The target was a bacterial phosphodiester glycosidase domain-containing protein: MMQAGRATGLPDEAISQAHWIEGGDPGNVDLRSSSDRHLLIVDRDRRYLYELYNVFYDGSQWHAGSGAFFDLNANGRRPDGWTSADAAGLAILPGLVRYDEVFGSGEIGHAFRVTVRATNGYVYPASHRAGSTTGALPMGARLRLKAGRDLSGFTPAMQKIFRAMQRYGLIVADNGSDLYVSGTYDTRWNNDVLNPAFRALLASDFEVIKLGVRPPAAPTQLSIVGR

The starting binder was a 124-residue nanobody: QVQLQQSGGGLVQAGGSLRLSCAASGRPVHFLNMGWFRQAPGKEREFVGGIKAFGGSTTYADSVRGRFTISRDDAKATVYLQMNSLKPEDTAVYYCATPEGFPGELEPEYFRIWGQGTQVTVSS

Modelled complex:
């Protein structure tokens, strides 16, 4: 979604319209103390991703607690010590579960963003830490749903999501609710199916895989969801 | 890709004022951390000050604090360096730069994209 008006660097619609910002409330409502308020912006022509955390429009300008720019034409990691809209310094959008990929043809070909209650440092591909809890996983750790976990009791849509967790896994991206996976906003999601299915997975169904494993090169023909 | 085009500069008497401009293209200037640097002949480039993306908080090197002001005009896609009470030791080539992101900090080592530079000469 490109910025309407173009003068401020952010879409004017996000100032007053619902559902541009995580949590659903518009930019001109100050909920920084009670909500993460992520705002994800894609420049489709240049393949640029802007991700903002804790946004608020004060009547004259936008504020953010943190944020990041990602050039989606490159397989670039942020420099060590840099955060993003997630504490790990990772892009959020590529790690979200999207309605169209779940209910479209084919399989999901990427790992998902996950939050955990506590973390300890960071490993590649993360660039930043938010905790030092002894025994906790680092930011950037990859978990995988065990290949032996039987999926036959789930709907076809849920099986597709969980096969992606078996094949590509989850990447620890922020502190938050324990083992919480995020999706893009879409009114077509059925949380009465999603929530029980996710709750059926136990922590023991997951395994930690090699930390710091380098990912393959970034895709060169990525199409970005507009907002 | 961000490109930075500088303007302003020139010769000014000690005690005078000058404003430098840095126009950004390729990305909205509101999304850019922007820094000003200067390099006198025979010296290393030094940080003068900067302005953060979003919110626009500024920081300054001790040698210019209170005399120099950085501002941003989103509509003109331009960052300014207003230099007041100029001294001969402010004579240098001035550069604007951006790290092409908002890392939360204005650390000089992260600046990657540079303007072409403009000469400021302060005569006694």
């Amino acid at each position: 979604m490109m910025q309407a008006g173009r003068a401020t660097g952010l879409p004017d619609e996000a100032i007053s319209q619902a559902h541009w910002i995580e949590g659903g409330d518009p930019g001109n409502v100050d909920l920084r103390s009670s909500s993460d308020r992520h705002l994800l912006i894609v420049d489709r022509d240049r393949r640029y991703l802007y991700e903002l955390y804790n946004v608020f429009y004060d009547g004259s300008q936008w504020h953010a607690g943190s944020g990041a720019f990602f050039d989606l034409n490159a397989n670039g990691r942020r420099p060590d010590g840099w955060t993003s809209a997630d504490a790990a310094g990772l892009a959020i959008l590529p790690g979200l579960v999207r309605y169209d990929e779940v209910f479209g043809s084919g399989e999901i070909g990427h790992a998902f963003r996950v939050t955990v209650r506590a973390t300890n440092g960071y490993v590649y591909p993360a660039s930043h830490r938010a905790g030092s809890t002894t025994g906790a996983l680092p930011m950037g750790a990859r978990l995988r749903l065990k290949a032996g976990r039987d999926l036959s009791g789930f709907t076809p849509a849920m099986q597709k999501i969980f096969r992606a967790m078996q094949r590509y896994g989850l990447i620890v991206a922020d502190n938050g609710s324990d083992l919480y996976v995020s999706g893009t906003y879409d009114t077509r999601w059925n949380n009465d199916v999603l929530n029980p299915a996710f709750r059926a997975l136990l922590a023991s169904d997951f395994e930690v895989i090699k930390l710091g494993v380098r990912p393959p090169a970034a895709p060169t023909q990525l199409s970005i969801v507009g907002r | 890709q961000v490109q930075l085009q500088q303007s302003g500069g020139g010769l000014v008497q000690a005690g005078g004022s000058l404003r430098l401009s840095c126009a950004a293209s390729g990305r909205p200037v509101h999304f850019l951390n922007m820094g000003w640097f200067r390099q006198a002949p025979g010296k290393e480039r030094e940080f003068v000050g900067g302005i953060k993306a979003f919110g626009g908080s500024t920081t300054y090197a001790d040698s210019v604090r209170g005399r120099f002001t950085i501002s941003r005009d989103d509509a003109k896609a331009t960052v300014y360096l207003q230099m007041n009470s100029l001294k001969p030791e402010d004579t240098a080539v001035y550069y604007c730069a951006t790290p092409e992101g908002f890392p939360g900090e204005l650390e000089p080592e992260y600046f990657r994209i540079w303007g072409q530079g403009t000469q400021v000469t302060v005569s006694s």

The site comprised target strands bearing Ile41, Tyr48, Tyr50, Leu52 and residues 65–69, and loops including Thr8, Leu10 and residues 61–64 and 78–83. Numbering runs sequentially along each chain, without an antibody scheme.

All structures and outcomes here are computational predictions, best read as plausible guesses rather than measured results. Each round mutated the reference, the best nanobody so far.

## Round 1

Phe54 to Val, in CDR2, scored below the starting design. Neither had a reliable pose, so no contact explained the cost of the smaller side chain.

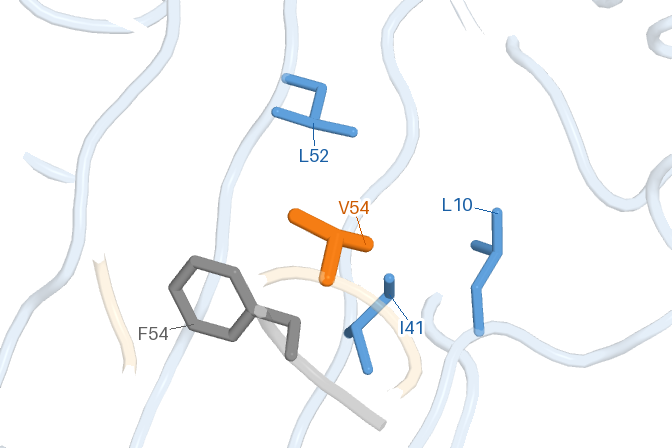
Phe54 to Val by target Leu10, Ile41 and Leu52, old binder overlaid on the new pose (old side chain gray, new orange, target blue). Throughout, dashed lines are the polar contacts of just the one model drawn; some don't hold up in repeat predictions, and the text doesn't count them.

## Round 2

Gly26 to Ser, Phe54 to Tyr and Tyr110 to Val, one in each CDR, were predicted to be harmful together. The binder's placement remained uncertain.

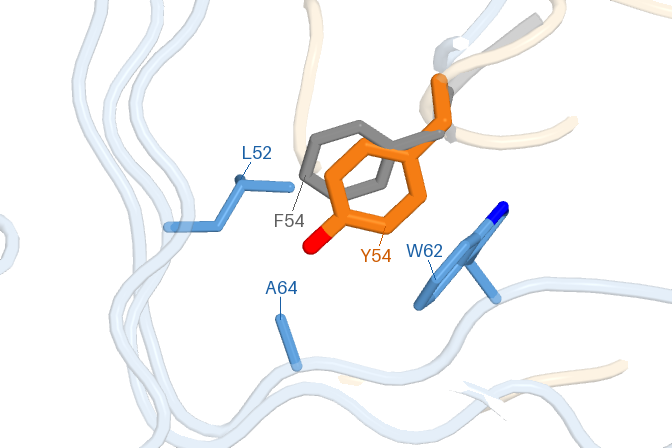
Phe54 to Tyr by target Leu52, Trp62 and Ala64, old binder overlaid on the new pose.

## Round 3

Phe31 to Leu, in CDR1, was inferior by the score. It traded a ring for an aliphatic group, with no dependable contacts to interpret.

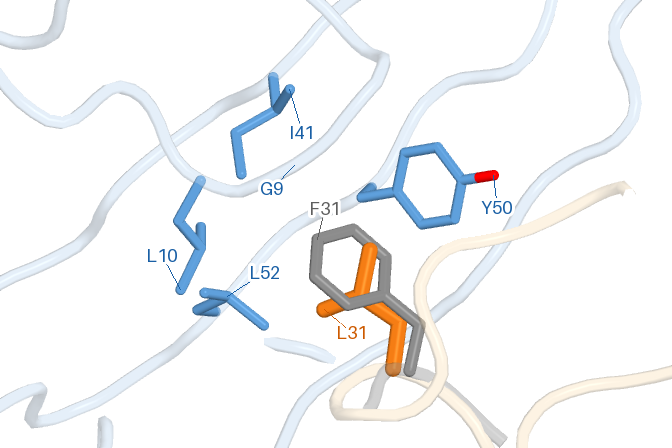
Phe31 to Leu by target Leu10, Ile41, Tyr50 and Leu52.

## Round 4

Gly55 to Ser in CDR2, with Pro99 to Thr and Pro103 to Ile in CDR3, made the nanobody less likely to bind, by the model. All three changed backbone freedom, but the pose stayed unresolved.

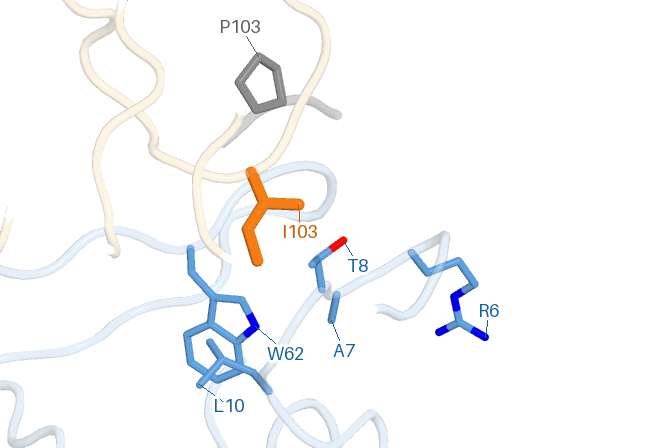
Pro103 to Ile by target Thr8, Leu10 and Trp62, old binder overlaid on the new pose.

## Round 5

Phe31 to Tyr, Gly55 to Leu and Tyr110 to Ile scored below the reference, still the starting design. No trustworthy interface was available to show why.

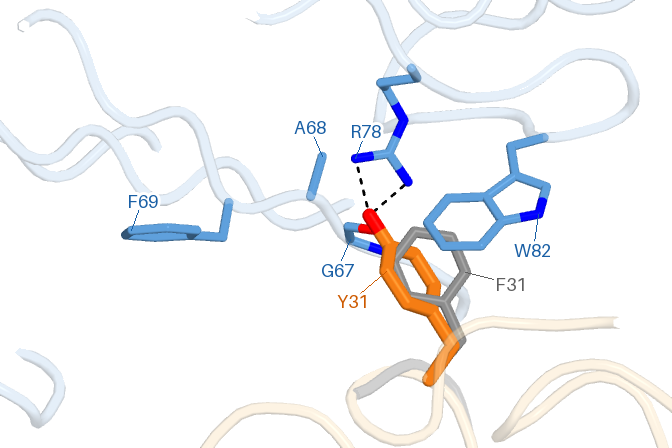
Phe31 to Tyr by target Phe69, Arg78 and Trp82, old binder overlaid on the new pose.

## Round 6

His30 to Phe, Phe31 to Trp and Glu107 to Arg were predicted to be helpful, and became part of the reference. A confident pose appeared. In CDR1, Phe30 rested on target Thr8 and Gly9, while Trp31 lay against target Leu10, Ile41, Tyr50 and Leu52. Arg107, in CDR3, made no lasting contact. Broad rings on a hydrophobic patch plausibly anchored the binder, though no mutation was tested alone.

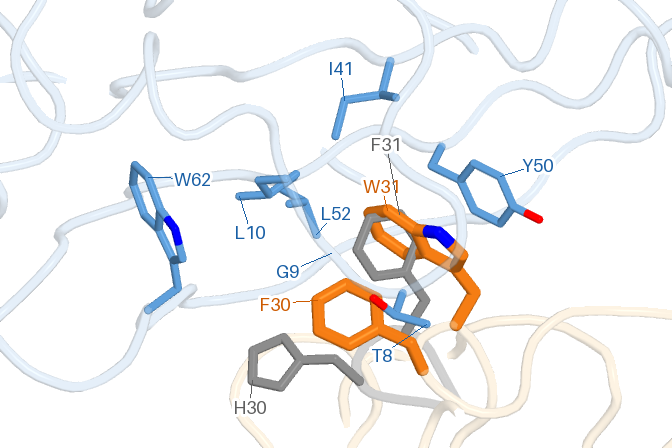
Phe31 to Trp and His30 to Phe by target Thr8, Leu10, Ile41, Tyr50 and Leu52.

## Round 7

Arg27 to Asp, Gly55 to Asp and Phe102 to Tyr scored far below the reference, and the pose became unreliable. Arg27 had lain along target Tyr48 and Phe69, while Gly55 grazed target Gln61 and Trp62. Phe102 had packed against target Leu52, Gly67 and Ala68, its backbone hydrogen-bonded to target Arg78. Short acids or an added hydroxyl may have suited these surfaces poorly.

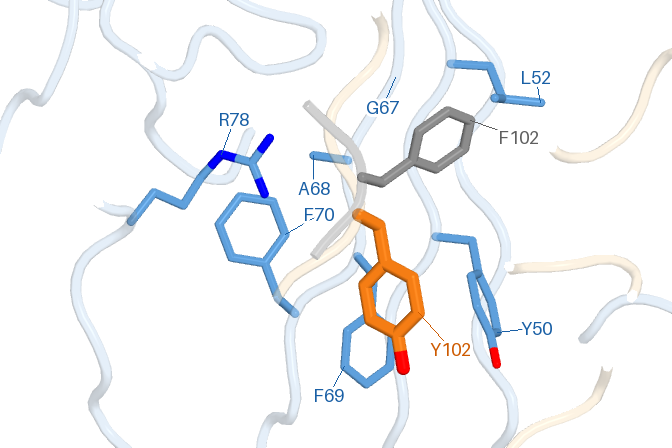
Phe102 to Tyr by target Leu52, Gly67, Ala68 and Arg78, variant overlaid on the earlier pose.

## Round 8

Trp31 to Phe, Gly101 to Asp and Arg107 to Pro were predicted to be harmless but no improvement, so the reference stayed. The smaller ring kept target Ile41 and Tyr50 but lost Leu10 and Leu52. Where glycine had skimmed target Trp82, Asp101 packed on it and formed a salt bridge with target Arg78. Position 107 still had no steady partner. The pose shifted, and gains perhaps offset losses.

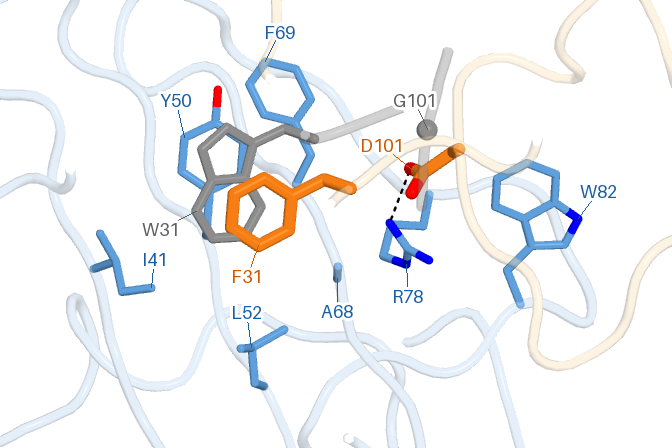
Trp31 to Phe and Gly101 to Asp by target Ile41, Tyr50, Arg78 and Trp82.

## Round 9

With Phe54 to Gly, Gly101 to Leu and Phe102 to Pro, the nanobody was far less likely to bind, by the model, and had no dependable pose. Phe54 had covered target Leu10, Leu52, Val55 and residues 62–64. Removing two contacting rings probably mattered, and proline also lacks a backbone NH for hydrogen bonding.

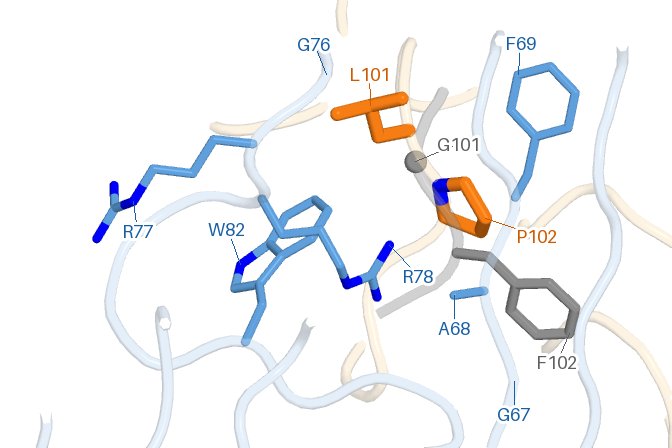
Phe102 to Pro and Gly101 to Leu by target Gly67, Ala68, Arg78 and Trp82.

## Round 10

Phe54 to Ser, Glu100 to His and Gly104 to Arg were far inferior by the score, leaving the placement uncertain. Glu100 and Gly104 had only brushed target Phe69 and Ser66, respectively. Lost hydrophobic packing at 54 or crowding at 104 could have been responsible.

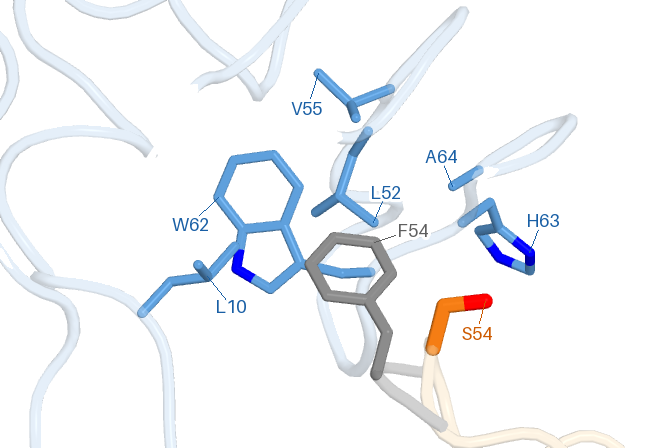
Phe54 to Ser by target Leu10, Leu52 and Trp62, variant overlaid on the earlier pose.

## Round 11

Gly55 to Met, Gly101 to Ser and Pro103 to Asp scored far above the reference and were carried forward. Met55 reached target His63. Ser101 packed on target Phe69 and hydrogen-bonded to its backbone and to target Arg78. Asp103 kept proline's contact with target Trp82 and added Thr83.

Elsewhere, Arg107 met target Trp82 and Tyr110 met target Pro79, as Pro99 and Arg112 lost those respective contacts. The gain may have come from side chains engaging groups that glycine could not reach.

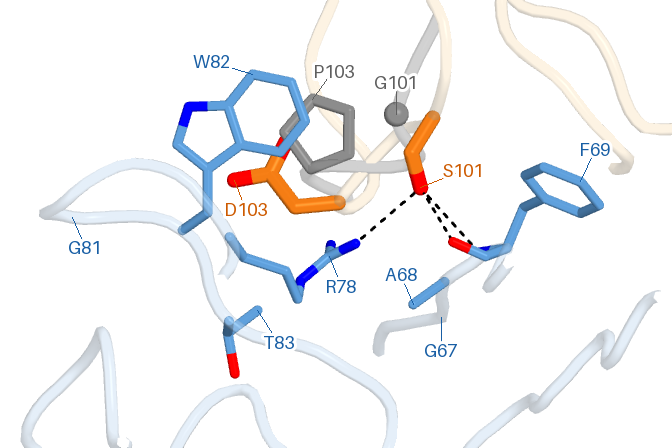
Pro103 to Asp and Gly101 to Ser by target Phe69, Arg78, Trp82 and Thr83.

## Round 12

Met55 to Gly, Ser101 to Asp and Asp103 to Pro were predicted to be harmful. Asp101 kept a hydrogen bond to the target's Phe69 backbone and formed a salt bridge with its Arg78. However, contacts with target His63 and Thr83 disappeared, along with Phe102's backbone bond to Arg78. The salt bridge apparently did not make up the difference.

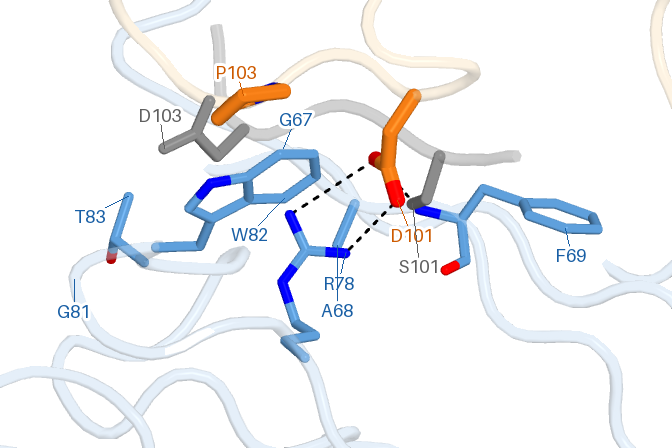
Ser101 to Asp and Asp103 to Pro by target Phe69, Arg78, Trp82 and Thr83.

## Round 13

Met55 to Gly, Ser101 to Gly and Asp103 to Ser scored far below the reference. Contact with target His63 and both hydrogen bonds at 101 were lost. Ser103 left target Trp82 and Thr83, merely grazing Gly67, while Arg107 and Tyr110 lost packing on target Trp82 and Pro79. The steeper fall than in round 12 suggested that CDR3's hold on the target's 78–83 loop mattered.

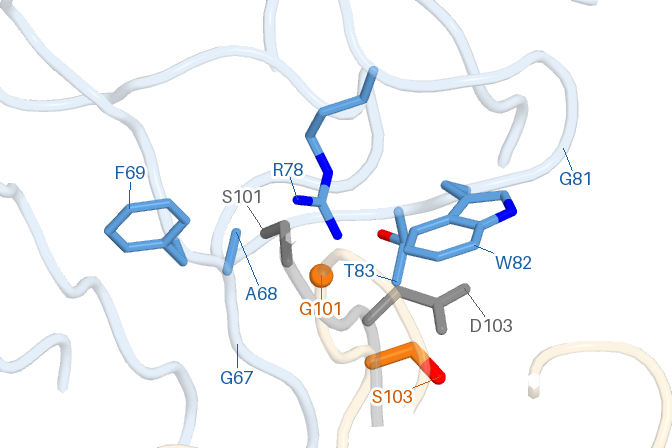
Asp103 to Ser and Ser101 to Gly by target Gly67, Phe69, Arg78 and Trp82.

## Round 14

Arg27 to Asn, Phe54 to Gly and Tyr110 to Ile were predicted to be very harmful, and no reliable pose remained. Arg27 had packed on target Tyr48, Tyr50 and Phe69, Phe54 on target Leu52 and Ala64, and Tyr110 on target Pro79 and Trp82. Shrinking all three probably weakened several parts of the interface at once.

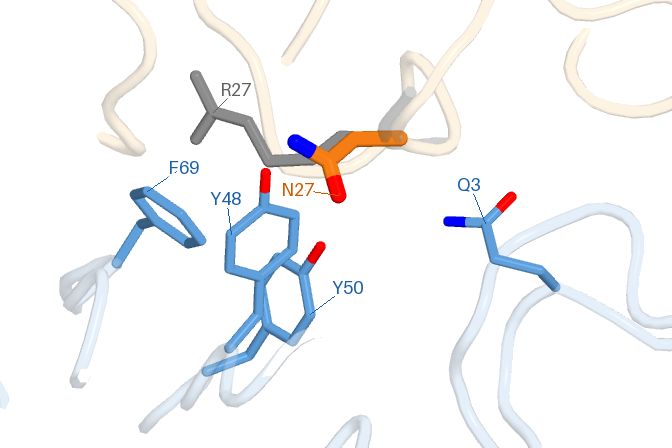
Arg27 to Asn by target Tyr48, Tyr50 and Phe69, variant overlaid on the earlier pose.

## Round 15

Phe54 to Thr, Ser101 to Ala and Phe102 to Tyr proved far inferior by the score, with no settled pose. Alanine lacked serine's hydrogen-bonding hydroxyl, while threonine and tyrosine added hydroxyls where phenylalanines had packed, on target Leu52 and residues 67–69 respectively. Any of these could have contributed.

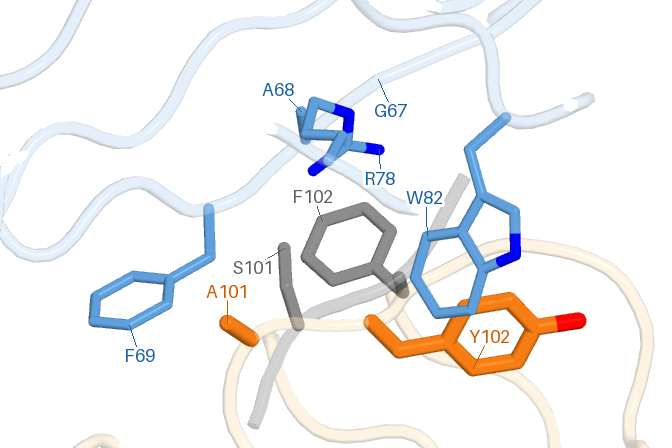
Phe102 to Tyr and Ser101 to Ala by target Gly67, Ala68, Phe69 and Arg78, variant overlaid on the earlier pose.

## Round 16

Phe54 to Val made the nanobody more likely to bind, by the model, and was kept. Valine retained target Leu52 and exchanged Ala64 for Trp62. New backbone hydrogen bonds joined Met55 to target Gln61 and Gly104 to target Ser66, so the compact side chain may have let the loops settle. The same mutation had scored below the reference in round 1, showing that its value depended on the surrounding sequence.

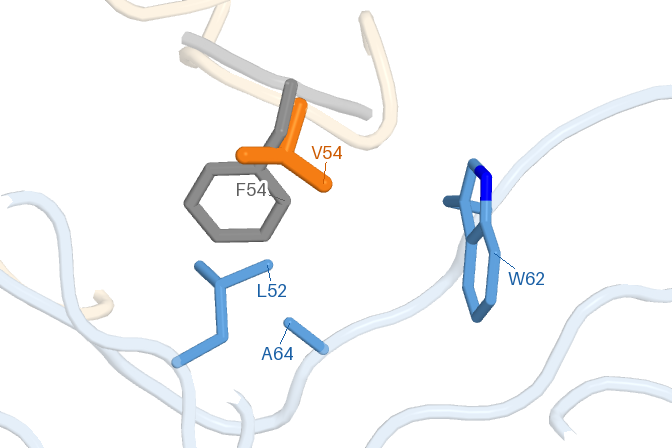
Phe54 to Val by target Leu52, Trp62 and Ala64.

## Round 17

Met55 to Phe scored far below the reference and left the pose uncertain. Methionine had packed on target His63, its backbone bonded to target Gln61. A rigid ring probably could not fit where the flexible chain had.

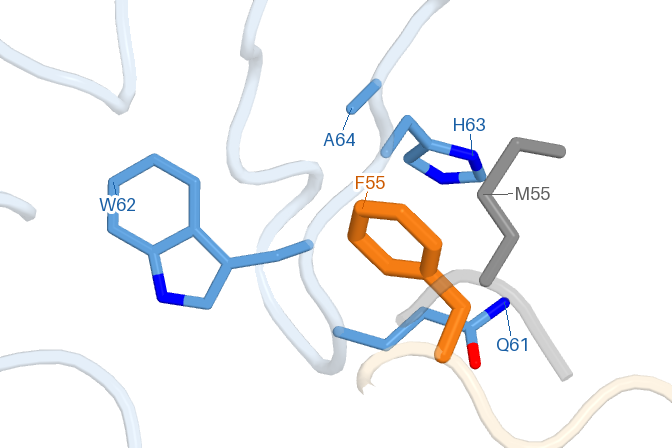
Met55 to Phe by target Gln61, Trp62, His63 and Ala64.

## The final design

The round 16 design was the best overall, scoring far above the start with a confidently predicted interface. It carried Phe30, Trp31, Val54, Met55, Ser101, Asp103 and Arg107.

Its sequence was: QVQLQQSGGGLVQAGGSLRLSCAASGRPVFWLNMGWFRQAPGKEREFVGGIKAVMGSTTYADSVRGRFTISRDDAKATVYLQMNSLKPEDTAVYYCATPESFDGELRPEYFRIWGQGTQVTVSS

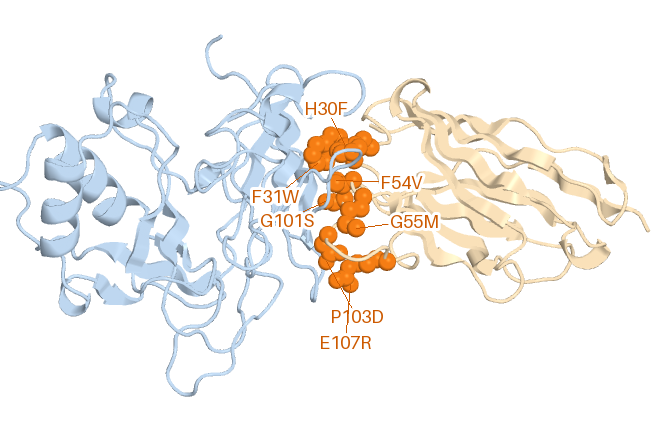
The final complex, target pale blue and binder pale orange, with side chains that differ from the start as orange spheres.

The predictions favored covering the target's hydrophobic patch (Leu10, Ile41, Tyr50, Leu52 and Trp62) with aromatics at binder positions 30 and 31 and a compact nonpolar residue at 54. Flexible Met55 suited target His63, and long Arg27 lay across target Tyr48, Tyr50 and Phe69.

In CDR3, they favored a small hydrogen-bonding residue at 101 for target Phe69 and Arg78, and phenylalanine at 102 over target residues 67–69. Asp103, Arg107 and Tyr110 gathered around target Trp82, with Asp103 and Arg107 also hydrogen-bonding to the backbone of that loop.

The clearest thing to avoid was phenylalanine at 55. Short replacements for Arg27, glycine or polar residues at 54, and tyrosine or proline at 102 were also disfavored, though only ever tested alongside other mutations.